Researcher: This site mixes exposed aromatic rings and backbone groups with both acidic and basic side chains, so a binder has to cover greasy surface while satisfying polar neighbours. The target is a bacterial dinitrogenase iron-molybdenum cofactor biosynthesis domain-containing protein.

Its sequence is: MKIAVTATGTTPESPLDARFGRAAYFLVFDPDTKTWETVENTQNLNAAQGAGIQSAQNVIRSGARFVITGGHCGPKAFEVLRVAGVNVYSSDAPSVAEALRLFQAGELEWVESADVEGHWA

The starting 94-residue minibinder is: SEEEEEEEETEEERKERKEIYESQLITADQQIRRALKYVKDPEIRRELLSKLEAFKRRVKENFNRPNRRIFREIRKEHYELMREAQRIVRKAKQ

The two are predicted to dock like this:
Amino acid sequence: MKIAVTATGTTPESPLDARFGRAAYFLVFDPDTKTWETVENTQNLNAAQGAGIQSAQNVIRSGARFVITGGHCGPKAFEVLRVAGVNVYSSDAPSVAEALRLFQAGELEWVESADVEGHWA
Amino acid sequence: SEEEEEEEETEEERKERKEIYESQLITADQQIRRALKYVKDPEIRRELLSKLEAFKRRVKENFNRPNRRIFREIRKEHYELMREAQRIVRKAKQ
């Protein structure tokens, strides 16, 4: 099952992008073939609205069942991912490759809900 | 509900449902085992492992039986198990 990671660049050594909905790229790892695919998401960097939903759709279209983000996933994007059965994780790892290693080791924090973590009165 | 019949589904829907079930098995196992690293009480450890095994059995029993109600129920059960595991880890790191 494929794993998508938010990325600022196109290589596994790239830093994670801090925002799910405005990530420049998703790097999608296929553990069966041990290969990476780059999913461009640059149209969502500066979108006025709908960036999170479109980013979630790009992840879903990639066939990923897991996504690792360097930061927040907005509530609309999170709901799209949740309905599609995509599990969300967060990481402060310095690179996409390191985030993947931590995920495969079971060390990353599962994201329960954007509302729970970011909900302020 | 335990006797509900299998529903019709396309090949694509069948593949997606099975992949979601597989991802739930993987993530539940990972997160419960991560939580177990922080639990010393043997009774609490047994309870967590029992919940994980019950969840795995529920998924496996329904893996080849498409049913939208059961699918939604299993997703809720998965979410609750993941939330329990996360709470344990977060409390231990305070």
């Amino acid at each position: 099952m494929k794993i998508a990671v938010t990325a600022t660049g196109t290589t596994p050594e790239s830093p994670l992008d801090a925002r799910f909905g405005r990530a420049a790229y998703f790097l999608v790892f296929d553990p069966d073939t041990k290969t990476w695919e780059t999913v461009e998401n640059t149209q969502n960097l500066n979108a006025a609205q709908g960036a999170g939903i479109q980013s979630a759709q790009n992840v879903i279209r990639s066939g990923a069942r897991f996504v690792i983000t360097g930061g927040h996933c907005g509530p609309k994007a999170f709901e799209v991912l949740r309905v599609a059965g995509v599990n969300v994780y967060s990481s402060d790892a310095p690179s996409v490759a390191e985030a993947l290693r931590l995920f495969q080791a079971g060390e990353l924090e599962w994201v329960e809900s954007a509302d729970v973590e970011g909900h302020w009165a | 509900s335990e006797e509900e019949e299998e529903e019709e589904e396309t090949e694509e829907e069948r593949k997606e449902r099975k992949e979601i079930y597989e991802s739930q098995l993987i993530t539940a196992d990972q997160q419960i085992r991560r939580a177990l690293k922080y639990v010393k009480d043997p009774e609490i450890r047994r309870e967590l492992l029992s919940k994980l095994e019950a969840f795995k059995r529920r998924v496996k029993e329904n893996f080849n039986r498409p049913n939208r109600r059961i699918f939604r129920e299993i997703r809720k059960e998965h979410y609750e198990l993941m939330r329990e595991a996360q709470r344990i880890v977060r409390k231990a790191k305070q």

Modeller: The binder meets the site with helices 1 and 3. Every structure and every effect on binding here is computed, not measured.

Researcher: Is the binder's R75S variant likely to gain or lose affinity?

Modeller: It is predicted to lose affinity. R75, on helix 3, hydrogen bonds to the backbone of target R82 and V83 and rests against V83. Serine makes no lasting contact, suggesting that arginine's reach outweighs the cost of lying near the positive target R82.

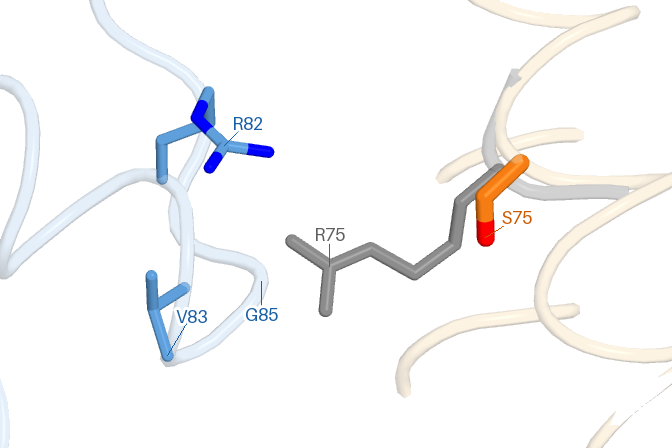
R75S with target R82, V83 and G85, showing the old side chain in gray, the new in orange and target residues in blue. Each close-up shows one of several predicted models, with close polar atoms joined by dashes; some don't hold up in repeat predictions, and the text doesn't count them.

Researcher: Is binding preserved with R34A?

Modeller: No, predicted binding is greatly reduced. R34, on helix 1, lies against target E107, whereas alanine only grazes target G106. A long, positive side chain probably suits this acidic loop.

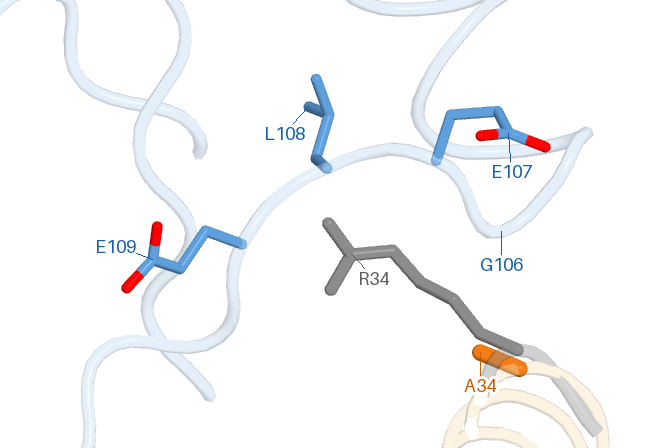
R34A beside target G106, E107, L108 and E109.

Researcher: What happens if we go with R75I?

Modeller: Modelled binding gets much weaker. Isoleucine only brushes target R82 and V83, and its side chain cannot hydrogen bond to their backbone. Helix 1 also suffers: I20 leaves target G85, while R34 and K37 lose their hold on target E107. That wider disruption may explain why it costs more than serine.

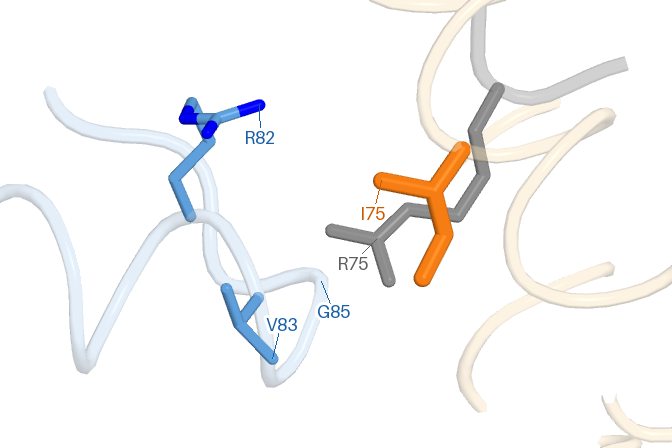
R75I beside target R82, V83 and G85.

Researcher: How would you describe the impact of R83V?

Modeller: Negative, by prediction. On helix 3, R83 forms a salt bridge with target E112. Valine touches target W110 and E112, but that apparently does not repay the lost charge pairing. The starting design remains the baseline.

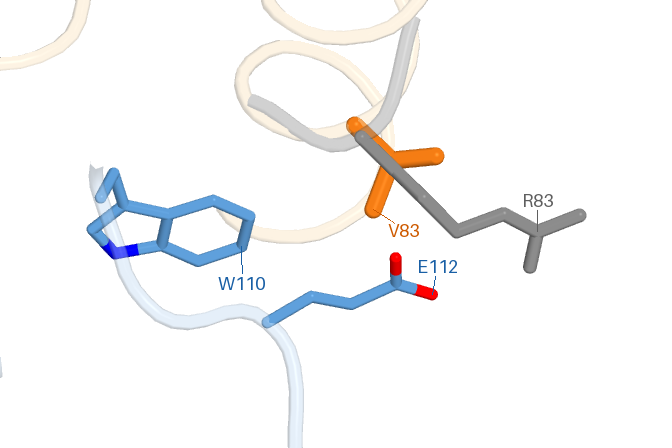
R83V with target W110 and E112.

Researcher: Assess whether E16T gains or loses affinity.

Modeller: It is expected to gain, and becomes the baseline. E16, on helix 1, skims target R65 and A84, and threonine skims only R65. Elsewhere, binder I26 settles against target F66. The benefit may be indirect, since the local contacts hardly explain it.

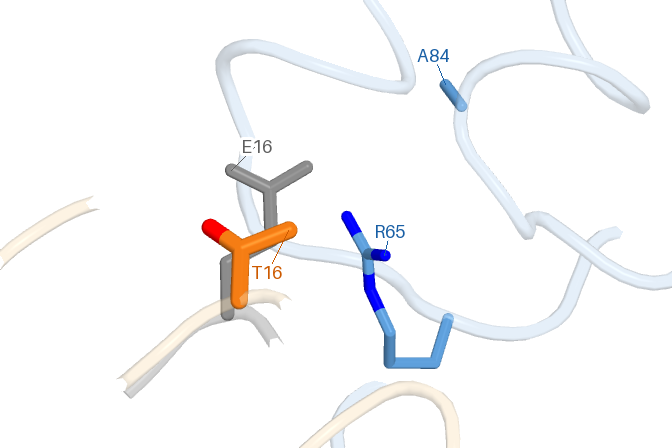
E16T near target R65 and A84.

Researcher: Does Y79E preserve binding?

Modeller: No, computed binding is reduced. Y79, on helix 3, lies against target W110 and E112 and hydrogen bonds to E112. Glutamate keeps the W110 contact and forms a salt bridge with target R82, but gives up E112, while binder R75 loses its bond to the R82 backbone. The new charge pair seems insufficient compensation.

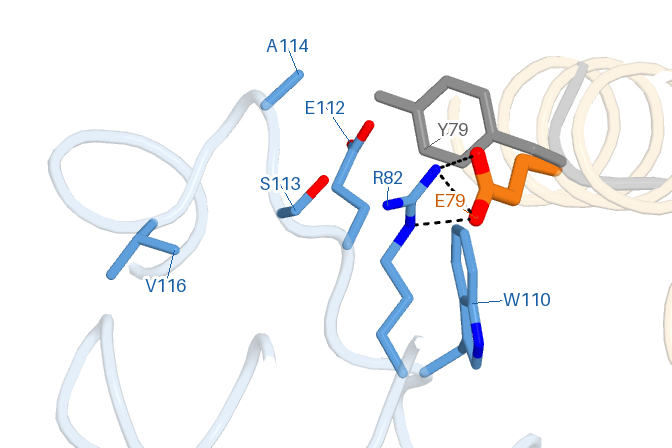
Y79E with target residues including R82, W110 and E112.

Researcher: What happens with Y79V?

Modeller: Predicted binding gets weaker. Valine scarcely reaches target W110 and loses target E112 altogether. Both replacements suggest that this position benefits from tyrosine's large ring, perhaps helped by its hydroxyl.

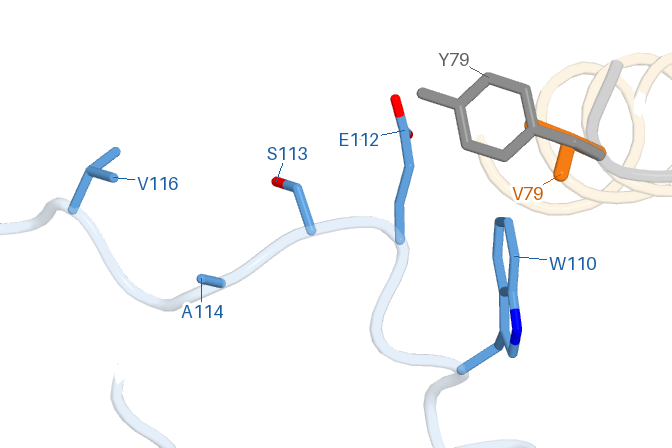
Y79V with target W110, E112 and nearby loop residues.

Researcher: What is the impact of T27S?

Modeller: Positive, in the predictions, so it joins E16T in the baseline. T27, on helix 1, sits against target F66 and N87, while serine only lightly touches these and target Y89. Binder E19 gains contact with target M1 as binder S23 loses it, and binder Q31 gains a hydrogen bond to the target L108 backbone. Removing a methyl group may let the helix seat better.

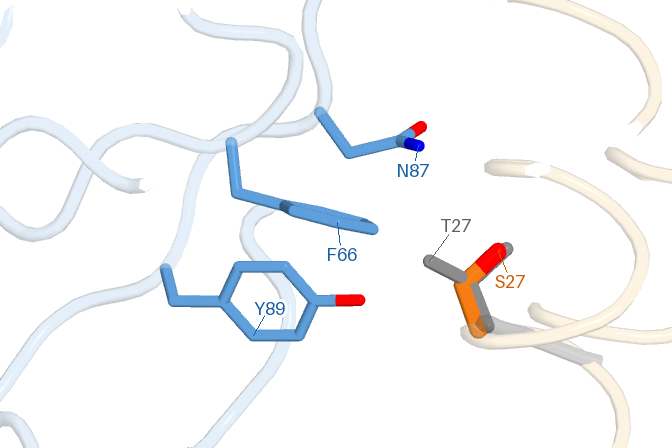
T27S facing target F66, N87 and Y89.

Researcher: Is H78M likely to gain or lose affinity?

Modeller: Neither; predicted affinity holds, and the baseline keeps histidine. Both side chains on helix 3 just brush target N87. Binder S27 gains hydrogen bonds to target N87 and Y89, but binder R75 loses its bond to target V83, and binder Y79 trades target E112 for target R82. These shifts may cancel.

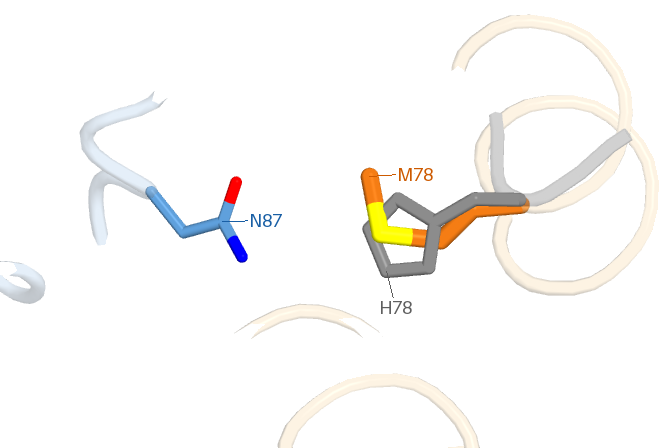
H78M near target N87.

Researcher: Is binding preserved in the Q30V variant?

Modeller: Yes, essentially preserved as modelled, though the mutation is not kept. Valine maintains this helix 1 position's contact with target G106 but drops glutamine's hydrogen bond to the target F103 backbone. Binder R34 takes over from Q31 in bonding to the target L108 backbone and stops resting against target E107.

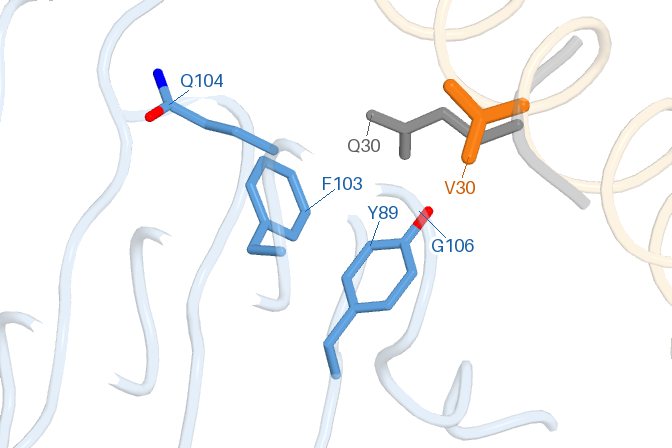
Q30V with target Y89, F103, Q104 and G106.

Researcher: What happens if we choose Q30I?

Modeller: Predicted binding is roughly unchanged, so Q30 stays. Isoleucine likewise touches target G106 without bonding to target F103. Binder S23 gains a hydrogen bond to target N87, while binder Q31 loses its bond to target L108 and binder R83 leaves target W110. Glutamine's hydrogen bond at position 30 looks dispensable.

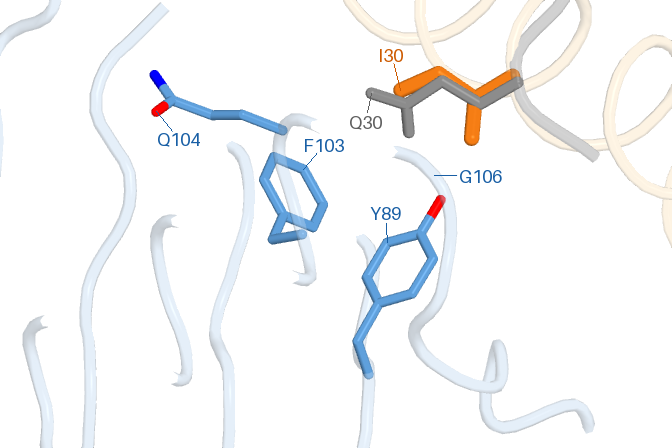
Q30I with target Y89, F103, Q104 and G106.

Researcher: How would you describe the effect of E22Q?

Modeller: Negligible, by prediction, and the baseline stands. E22, on helix 1, leans against target M1, which glutamine hardly reaches. Neither that contact nor the charge seems to matter much.

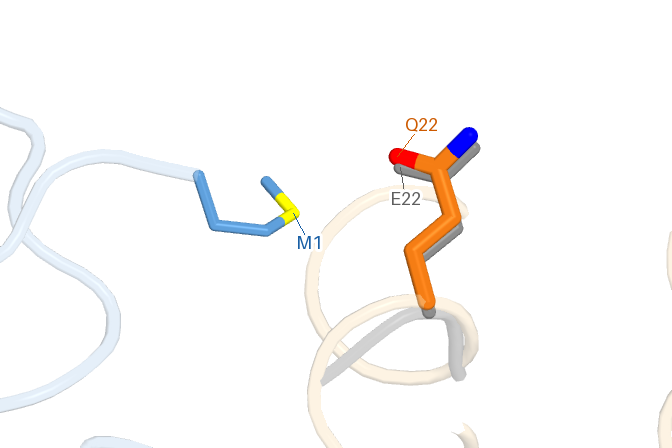
E22Q beside target M1.

Researcher: Would R57E gain or lose affinity?

Modeller: Affinity is expected to hold, and R57 stays. Neither residue at this helix 2 position makes sustained contact with the target, which probably explains why reversing the charge is tolerated.

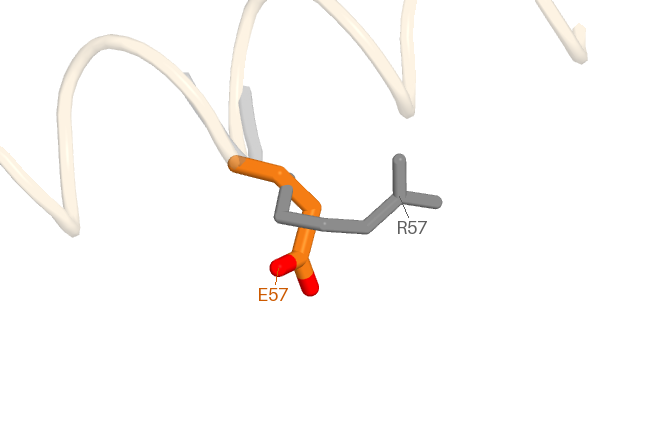
R57E, with no target residue close enough to draw.

Researcher: Does S23Y preserve binding?

Modeller: No, predicted binding falls sharply. S23, on helix 1, nestles against target R65 and F66. The tyrosine variant cannot be placed reliably on the target, so its contacts are unknown. A plausible inference is that the ring is too bulky for such a close approach.

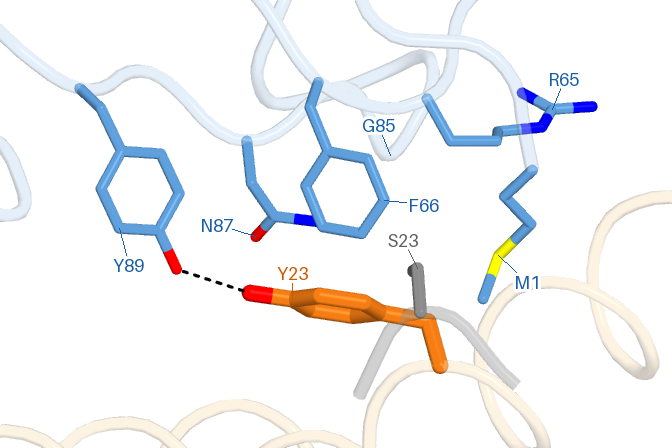
S23Y with target residues including M1, R65, F66 and N87.

Researcher: What happens to binding with Q86K?

Modeller: It is roughly unchanged in the predictions, so Q86 remains. Both residues hydrogen bond from helix 3 to the target W110 backbone. Lysine adds contact and a salt bridge with target E109, but exposed charge pairs often yield little because water competes for them.

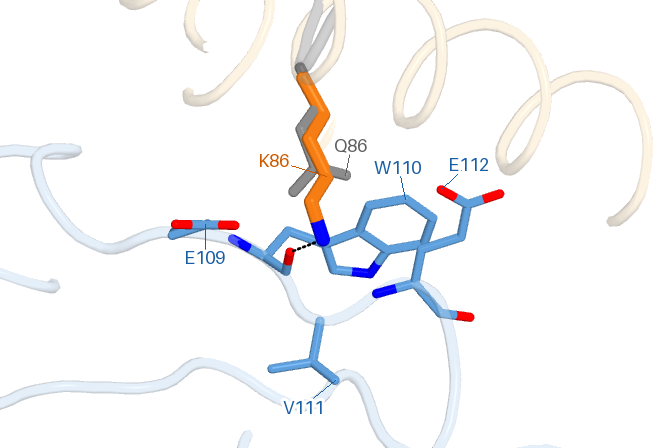
Q86K alongside target E109, W110, V111 and E112.

Researcher: How would you describe the impact of M82I?

Modeller: Positive, as computed, and it enters the baseline. Both residues lie against target W110 from helix 3, but isoleucine is branched and less flexible, which may adjust how the helices sit. Binder S23 and S27 gain hydrogen bonds to target N87, and S23 regains target M1. Meanwhile binder Y79 loses its hydrogen bond to target E112, and binder R83 loses its salt bridge there and its contact with target W110. Those links are apparently negotiable.

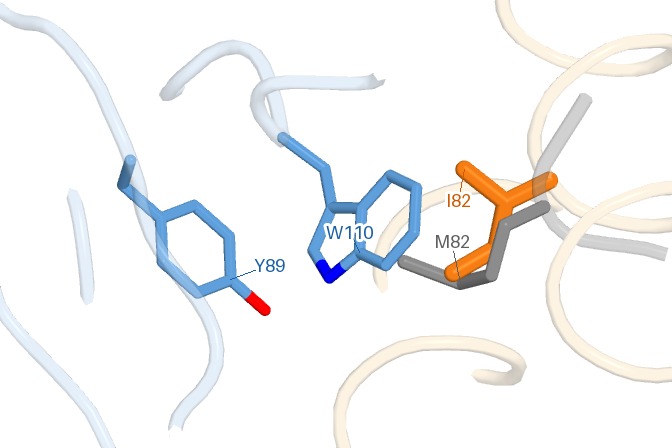
M82I beside target Y89 and W110.

Researcher: Assess whether R34W gains or loses affinity.

Modeller: It is predicted to lose a great deal. R34 now lies against target E107 and hydrogen bonds to its backbone, whereas tryptophan merely skims target G106 and E107. Binder Q86 also loses its packing against target W110, and both Q86 and R90 lose polar links to target E112. Bulk seems no substitute for arginine's chemistry.

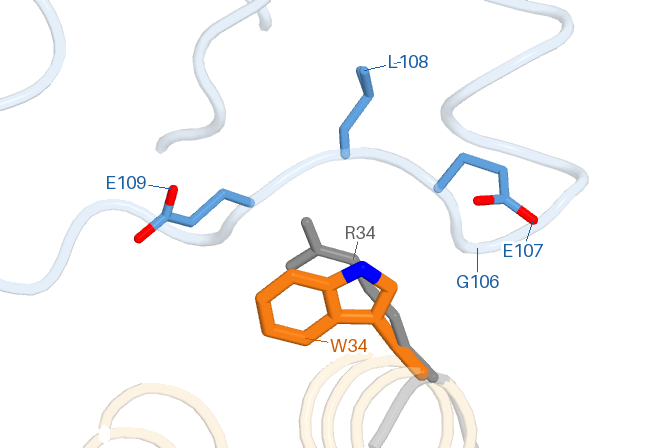
R34W beside target G106, E107, L108 and E109.

Researcher: Is binding preserved with R34S?

Modeller: No, modelled binding is greatly reduced, and this round yields no dependable arrangement of the complex. Serine is probably too short to reproduce arginine's grip on target E107, and, like alanine and tryptophan, it lacks the charge.

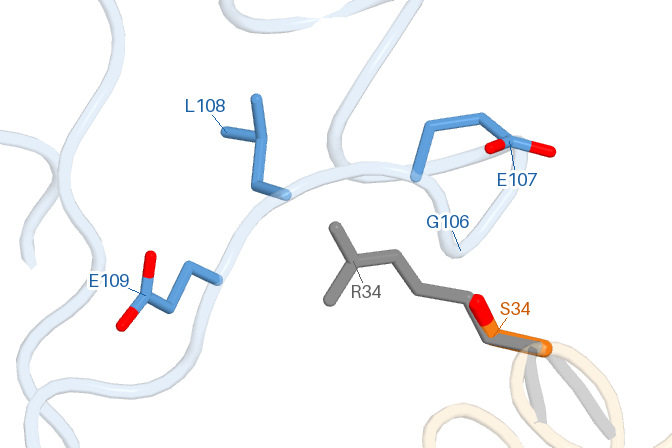
R34S laid onto the earlier design's pose, with target G106, E107, L108 and E109.

Researcher: Which design is best overall?

Modeller: E16T+T27S+M82I, which has a confidently modelled interface and is predicted to bind far better than the start.

Its sequence is: SEEEEEEEETEEERKTRKEIYESQLISADQQIRRALKYVKDPEIRRELLSKLEAFKRRVKENFNRPNRRIFREIRKEHYELIREAQRIVRKAKQ

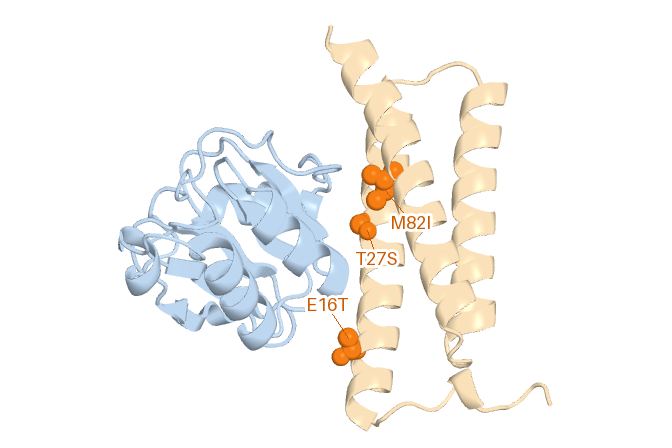
The whole final complex, with the target pale blue, the binder pale orange and side chains that differ from the start as orange spheres.

Researcher: What does this target want from a binder?

Modeller: On helix 1, the predictions favor arginine at 34 against target E107, and small polar residues at 23 and 27, where serines hydrogen bond to target N87. They also prefer threonine to glutamate at 16, with binder I26 covering target F66.

On helix 3, they favor tyrosine at 79 and isoleucine at 82 against target W110, arginine at 75 reaching the target R82 backbone, and arginine at 83 beside target E112. Binder positions 22, 30, 57, 78 and 86 tolerate the substitutions tried without clear benefit.

The predictions argue against a bulky ring at 23, shrinking Y79, or replacing the arginines at 34, 75 and 83. An added salt bridge does not by itself promise stronger predicted binding, while modest changes in side-chain shape can help.